The target is an anti-sigma factor antagonist from Streptosporangium.

Target sequence: MRDGAVSHFSVSVTDYRGCSVIALDGELDALSVPLLQQVLGDALARGRTHLVIDVAKLTFCDSTGIWVLAEGHQRAAAAGGRLTLAYVHGVLKRLLEVIRQAGVLPLDVEFITTLEW

Starting minibinder sequence: MNLKQALDNPEAKEVIKGVFRQIYKYAEEPGITEAERDALDALARSVIKRLANGESVDQIRRDKDEFIRAFWAAR

Predicted complex (target, then binder):
């Protein structure tokens, strides 16, 4: 429930003081998004509202994946917390900037180049 | 059509995937310049905005395909 994998995509959850770190490994697309949605839903249902999405090992993310992260942030914020991205790198950084500059998503998630506990 | 509706449309999803693929592609392209990366980013922004504004998916796809073809042919 906290962890999961499909094909070449896996999610692991580690609870730390003050936050839950959700580590993504592989490709986030239409095939893998349901697993991330389930993990995010389970964390919120357990009362974990400060979520850190570790994307250091995320090798691909399409628009569906971006939308799920944006919705996750909105749900966390509604619960009094936040969702942040950690280790945003290279291509993913440019994708996120393109989407943000397009001005069509409420993508207000802060970028973190280093995760600190 | 808003962006959420576009993400539920298979043809629109493929158009978006196509411009995202260009960003992954230019990350591996030898000799690519910042101006060239900026041009492909601008295309991606335009595609996303036009889809969110409800413009014709077929027209956006045709415009995108022509831009991409011309871009790589000119290198």
């Amino acid at each position: 429930m906290r962890d999961g994998a499909v094909s070449h995509f896996s999610v692991s959850v580690t609870d730390y003081r003050g936050c839950s770190v959700i580590a993504l490994d592989g490709e986030l697309d239409a095939l893998s998004v349901p697993l991330l949605q389930q993990v995010l839903g389970d964390a919120l249902a357990r009362g974990r509202t400060h979520l850190v999405i570790d994307v250091a090992k995320l090798t691909f993310c399409d628009s569906t994946g971006i939308w799920v992260l944006a919705e996750g942030h909105q749900r966390a914020a509604a619960a009094g917390g936040r969702l942040t991205l950690a280790y945003v790198h290279g291509v993913l950084k440019r994708l996120l900037e393109v989407i943000r500059q397009a001005g069509v998503l409420p993508l207000d998630v802060e970028f973190i180049t280093t995760l600190e506990w | 059509m808003n962006l959420k509706q576009a993400l539920d449309n298979p043809e629109a999803k493929e158009v978006i995937k196509g411009v995202f693929r260009q960003i992954y592609k230019y990350a591996e392209e030898p000799g690519i310049t910042e101006a060239e990366r900026d041009a492909l980013d601008a295309l991606a922004r335009s595609v996303i905005k036009r889809l969110a504004n409800g413009e014709s998916v077929d027209q956006i796809r045709r415009d995108k395909d022509e831009f991409i073809r011309a871009f790589w042919a000119a290198r």

Nothing here is measured: every structure is predicted, and every effect on binding is judged from how a model rates the predicted interface.

The first variant is F20→L + A44→M. Binder F20 rests against target D62, S63, L95 and I99, while A44 only grazes target V98. Computed binding goes down sharply. The binder can no longer be placed reliably, so its new contacts are unknown. Leucine may fill the aromatic ring's space poorly, or methionine may crowd the interface.

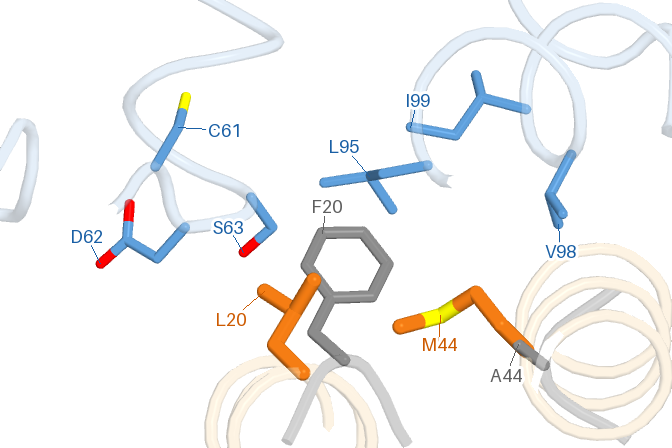
F20→L + A44→M near target D62, S63, L95, V98 and I99, with old side chains gray, new ones orange and target residues blue. Here and below, any dashes link polar atoms that lie close in one sampled model; the discussion ignores those that don't recur across predictions.

Again from the starting design, L7→G + I16→K replaces a leucine touching target S63 and W67 and an isoleucine at the fringe of S63. This variant underperforms badly in silico, with no dependable binding position. Glycine removes a nonpolar contact and may loosen the first helix, though the added charge could also contribute.

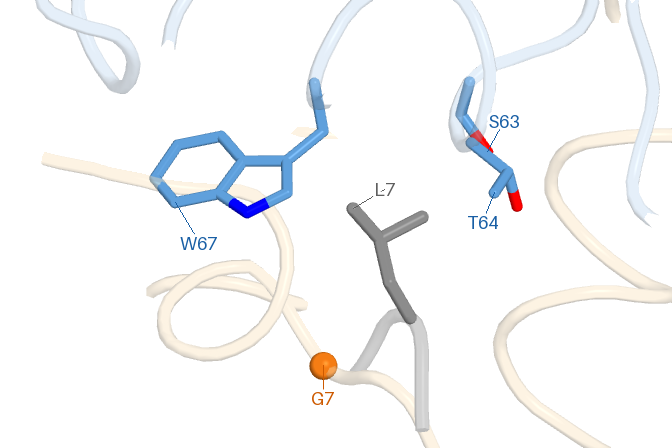
L7→G laid onto the earlier design's pose, beside target S63, T64 and W67.

L7→Y + I48→K alters the same leucine and a third-helix isoleucine that meets target A102. The pair is expected to reduce affinity greatly, and the placement is again uncertain. Tyrosine may be too bulky, or lysine may be ill suited to a nonpolar contact.

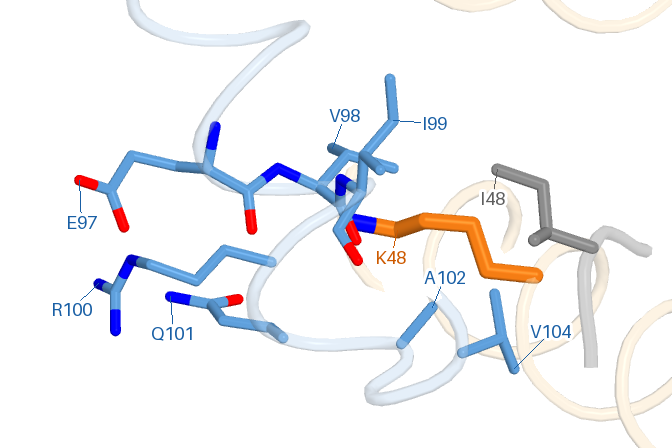
I48→K laid onto the earlier design's pose, near target V98, Q101, A102 and V104.

K17→D reverses the charge of a second-helix lysine with no consistent target contact. Computed binding goes up sharply, making this the best design so far. D17 hydrogen-bonds to the backbone and side chain of target S63, while binder K13 gains a salt bridge to target D62 and a hydrogen bond to T64. Aspartate is well suited to accepting hydrogen bonds at the start of a helix, where S63 sits, and these gains apparently outweigh repulsion from nearby D62.

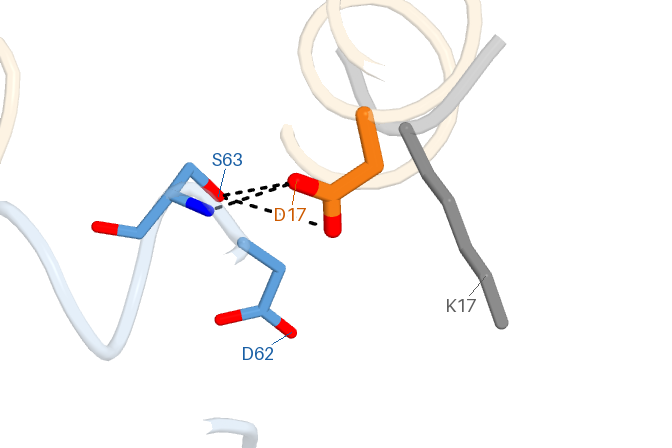
K17→D beside target D62 and S63.

With D17 carried forward, I23→V + Y24→D edits the second helix further along. I23 touches target L95 and V98; Y24 lies against target F60, V91 and L95 and hydrogen-bonds to the C61 backbone. The variant is far inferior by the score. V23 now meets target R94, D24 reaches only V91, and binder Y26 lets go of R94. Placing a short, charged side chain on a nonpolar patch is a likely cost, although neither edit is tested alone.

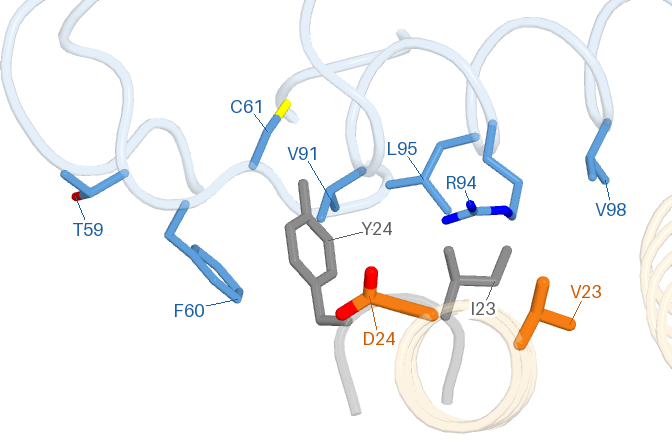
I23→V + Y24→D among target F60, C61, V91, R94 and L95.

D38→Y replaces a third-helix aspartate that forms a salt bridge with target R94. The result is expected to be a weaker binder. Tyrosine finds no lasting contact, and binder E34 also loses its bridge to R94, suggesting that this arginine needs enough acidic partners around it.

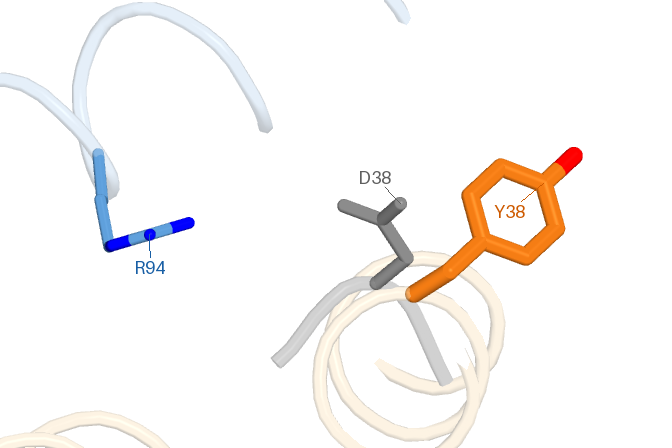
D38→Y near target R94.

In the first helix, K4→E swaps the charge of a residue leaning on target W67. Computed binding is essentially unchanged, and K4 stays. Glutamate touches W67 too, so the contact probably depends on the side chain's carbon stem more than its charged tip.

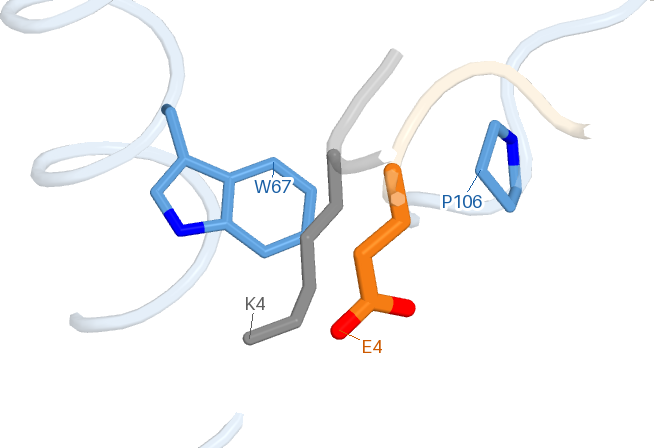
K4→E with target W67 and P106.

N2→W + D41→I changes a loop asparagine with no regular target partner and an aspartate that bridges to target R94 and touches V98. The variant underperforms by a wide margin in silico. W2 reaches target V104 and I41 still meets R94, but the salt bridge is gone, as are the contacts of binder Y26 with R94 and binder F20 with target I99. The lost charge pair is a plausible cause, though the tryptophan may share the blame.

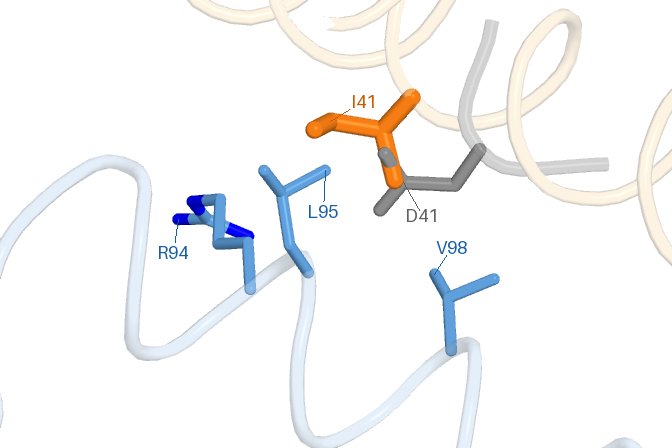
D41→I beside target R94, L95 and V98.

Y24→I changes only the tyrosine that covers target F60, V91 and L95 and bonds to the C61 backbone. This edit is expected to reduce affinity. Isoleucine keeps F60 and V91 but loses L95 and the hydrogen bond, so nonpolar character alone seems insufficient here.

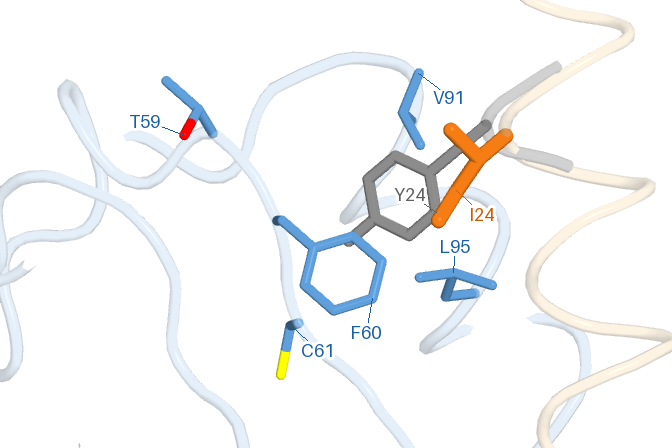
Y24→I facing target F60, C61, V91 and L95.

Y24→Q + D41→A replaces that tyrosine together with the aspartate that engages target R94 and V98. Computed binding goes down. Glutamine preserves the tyrosine's contacts, including the bond to target C61, whereas A41 gives up the salt bridge and only brushes V98. That points toward position 41 as the cost, without isolating it.

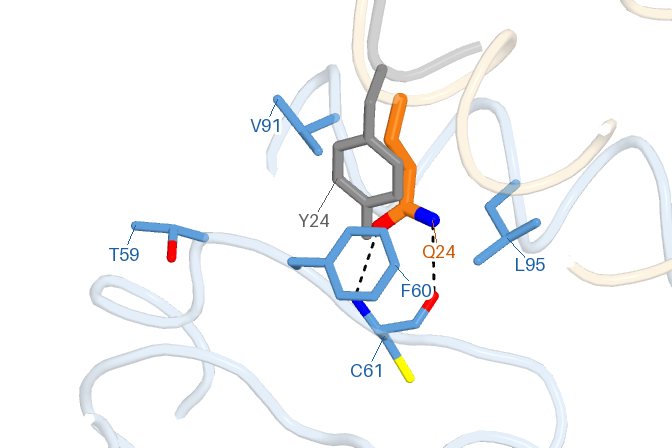
Y24→Q facing target F60, C61, V91 and L95.

A6→M + L7→I edits first-helix neighbours: A6 has no settled target contact, and L7 touches target S63 and W67. The variant outperforms the K17→D design in silico and becomes the best design so far. M6 reaches target V104, and I7 adds T64 to the leucine's partners. Binder L3 gains contact with target W67 and a backbone-to-backbone hydrogen bond with V104, while binder Y26 leaves target R94. The first helix appears better seated, through either edit or both.

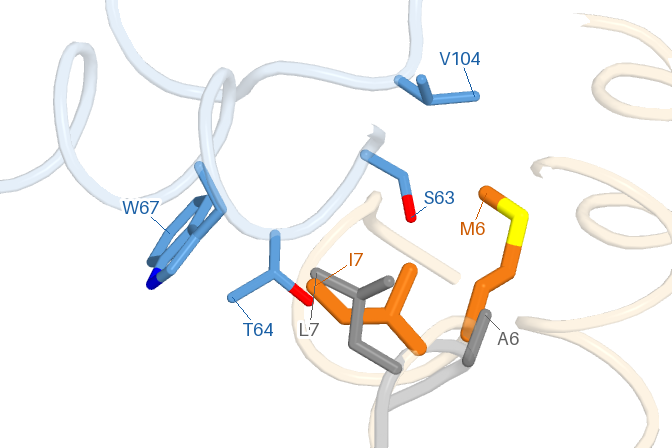
A6→M + L7→I against target S63, T64, W67 and V104.

Building on M6 and I7 comes L3→F + S56→D. L3 touches target W67 and L105 and makes the backbone bond to V104; binder S56 lies in a loop without a steady partner. Computed binding holds level, and neither edit is kept. F3 spreads onto target S63, I99 and V104, but binder I7 loses target T64, and D56 engages nothing. The gains and losses may cancel.

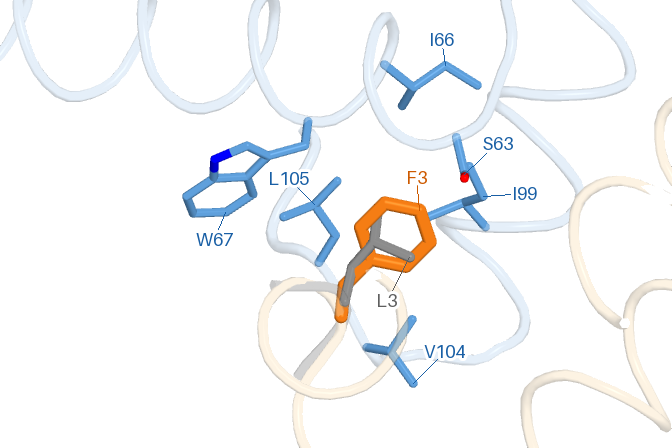
L3→F among target S63, W67, I99, V104 and L105.

In the third helix, R45→M + A52→M replaces an arginine that hydrogen-bonds to target Q101 and touches A102, and an alanine just within reach of V104. The variant is comparable by the score and is set aside. M45 lies along target V98, Q101 and A102, and M52 meets V104. The added nonpolar contact may merely offset the lost hydrogen bond and the contacts that binder I7 and K49 give up.

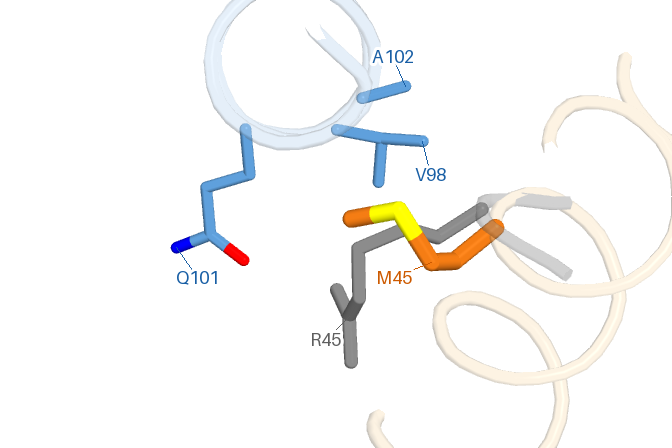
R45→M beside target V98, Q101 and A102.

L3→F alone revisits the leucine next to target W67 and L105. No real change in affinity is expected, so leucine remains. The ring again adds target S63, I99 and V104, while binder I7 again loses target T64; this time the backbone bond to V104 also disappears. Touching more residues does not necessarily improve a prediction.

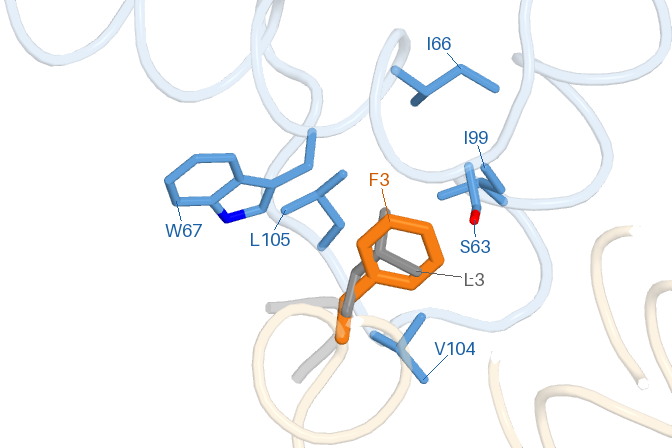
L3→F alone, with target S63, W67, I99, V104 and L105.

N2→L + Y26→A + R37→L spans distant sites. N2 skims target V104, Y26 now has no stable target contact, and R37 presses against target R94 despite their shared positive charge. The variant is expected to be a stronger binder and becomes the best design so far. L2 settles against target V104 and P106, L37 keeps the R94 contact without the charge, and A26 stays out of the interface. Added nonpolar contact and relief of repulsion are both plausible reasons, but their shares cannot be separated.

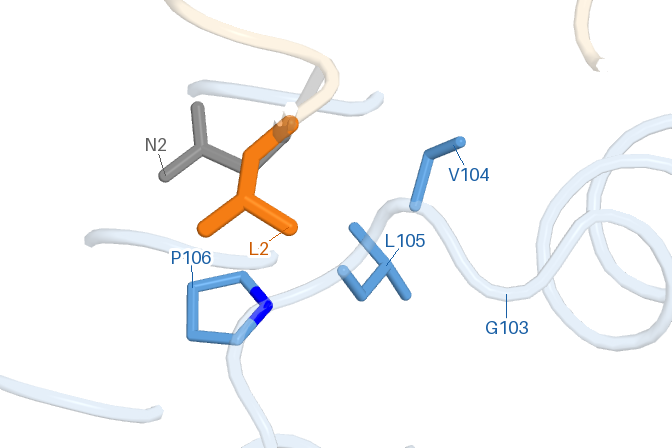
N2→L near target V104, L105 and P106.

On that design, L37→D puts an acid in place of the leucine touching target R94. The two perform alike in silico, and L37 is retained. D37 forms a salt bridge and a backbone hydrogen bond with R94, but binder E34 and D38 lose their bridges. The arginine seems to trade partners with no net gain.

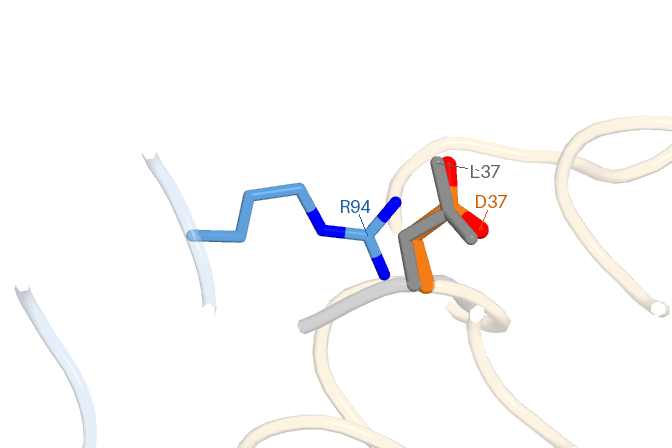
L37→D beside target R94.

Y24→H puts a smaller ring where tyrosine contacts target F60, V91, L95 and the C61 backbone. Computed binding stays about the same, and tyrosine is kept. Like isoleucine, histidine holds F60 and V91 and loses L95, but it preserves the hydrogen bond to C61. The comparison suggests that this bond matters more than the L95 contact.

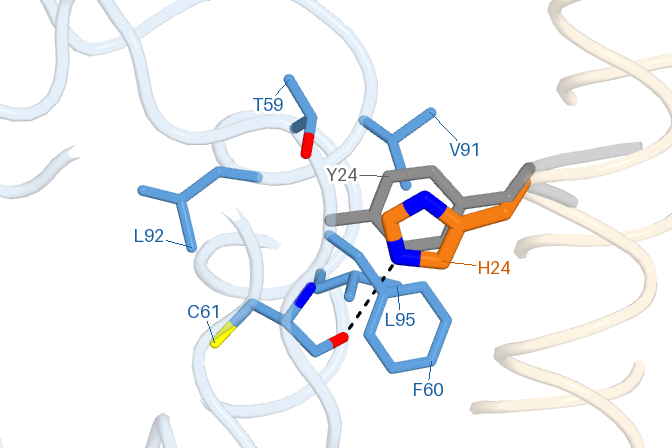
Y24→H facing target F60, C61, V91 and L95.

The best design overall carries N2→L + A6→M + L7→I + K17→D + Y26→A + R37→L. It is far superior to the start by the score, and its interface is predicted with confidence.

Final sequence: MLLKQMIDNPEAKEVIDGVFRQIYKAAEEPGITEAELDALDALARSVIKRLANGESVDQIRRDKDEFIRAFWAAR

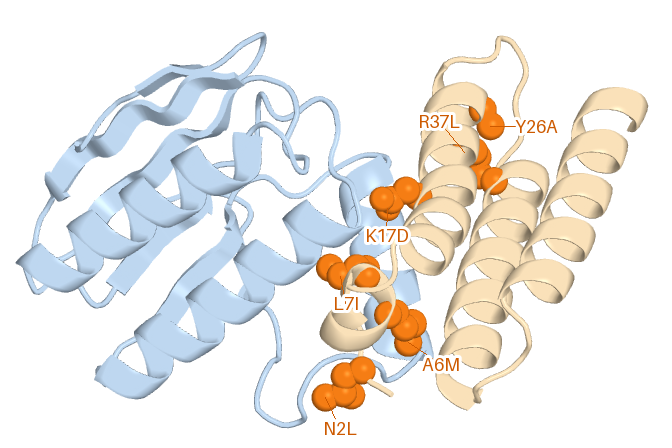
The final complex, with the target pale blue, the binder pale orange and side chains that differ from the start as orange spheres.

Against this target, the predictions favor precise polar contacts set among nonpolar ones. In the binder's second helix, they favor aspartate at 17 to bond with target S63, supported by lysine at 13 facing target D62 and T64. Phenylalanine is worth keeping at 20, and position 24 does best with a side chain, such as tyrosine or histidine, that covers target F60 and V91 while bonding to the C61 backbone. Around target R94, they favor acids at binder positions 34, 38 and 41, with leucine or aspartate at 37. Toward target W67 and V104, medium-sized nonpolar residues suit binder positions 2, 3, 6 and 7, while position 4 accepts either charge.

The predictions argue against stripping acids from around target R94 without replacement, or giving up the hydrogen bond at binder position 24. From combined edits only, they also caution against tryptophan at 2, glycine or tyrosine at 7, lysine at 16 or 48, leucine at 20, valine at 23 and methionine at 44. Extra bulk at 3, or methionines at 45 and 52, brings no computed gain.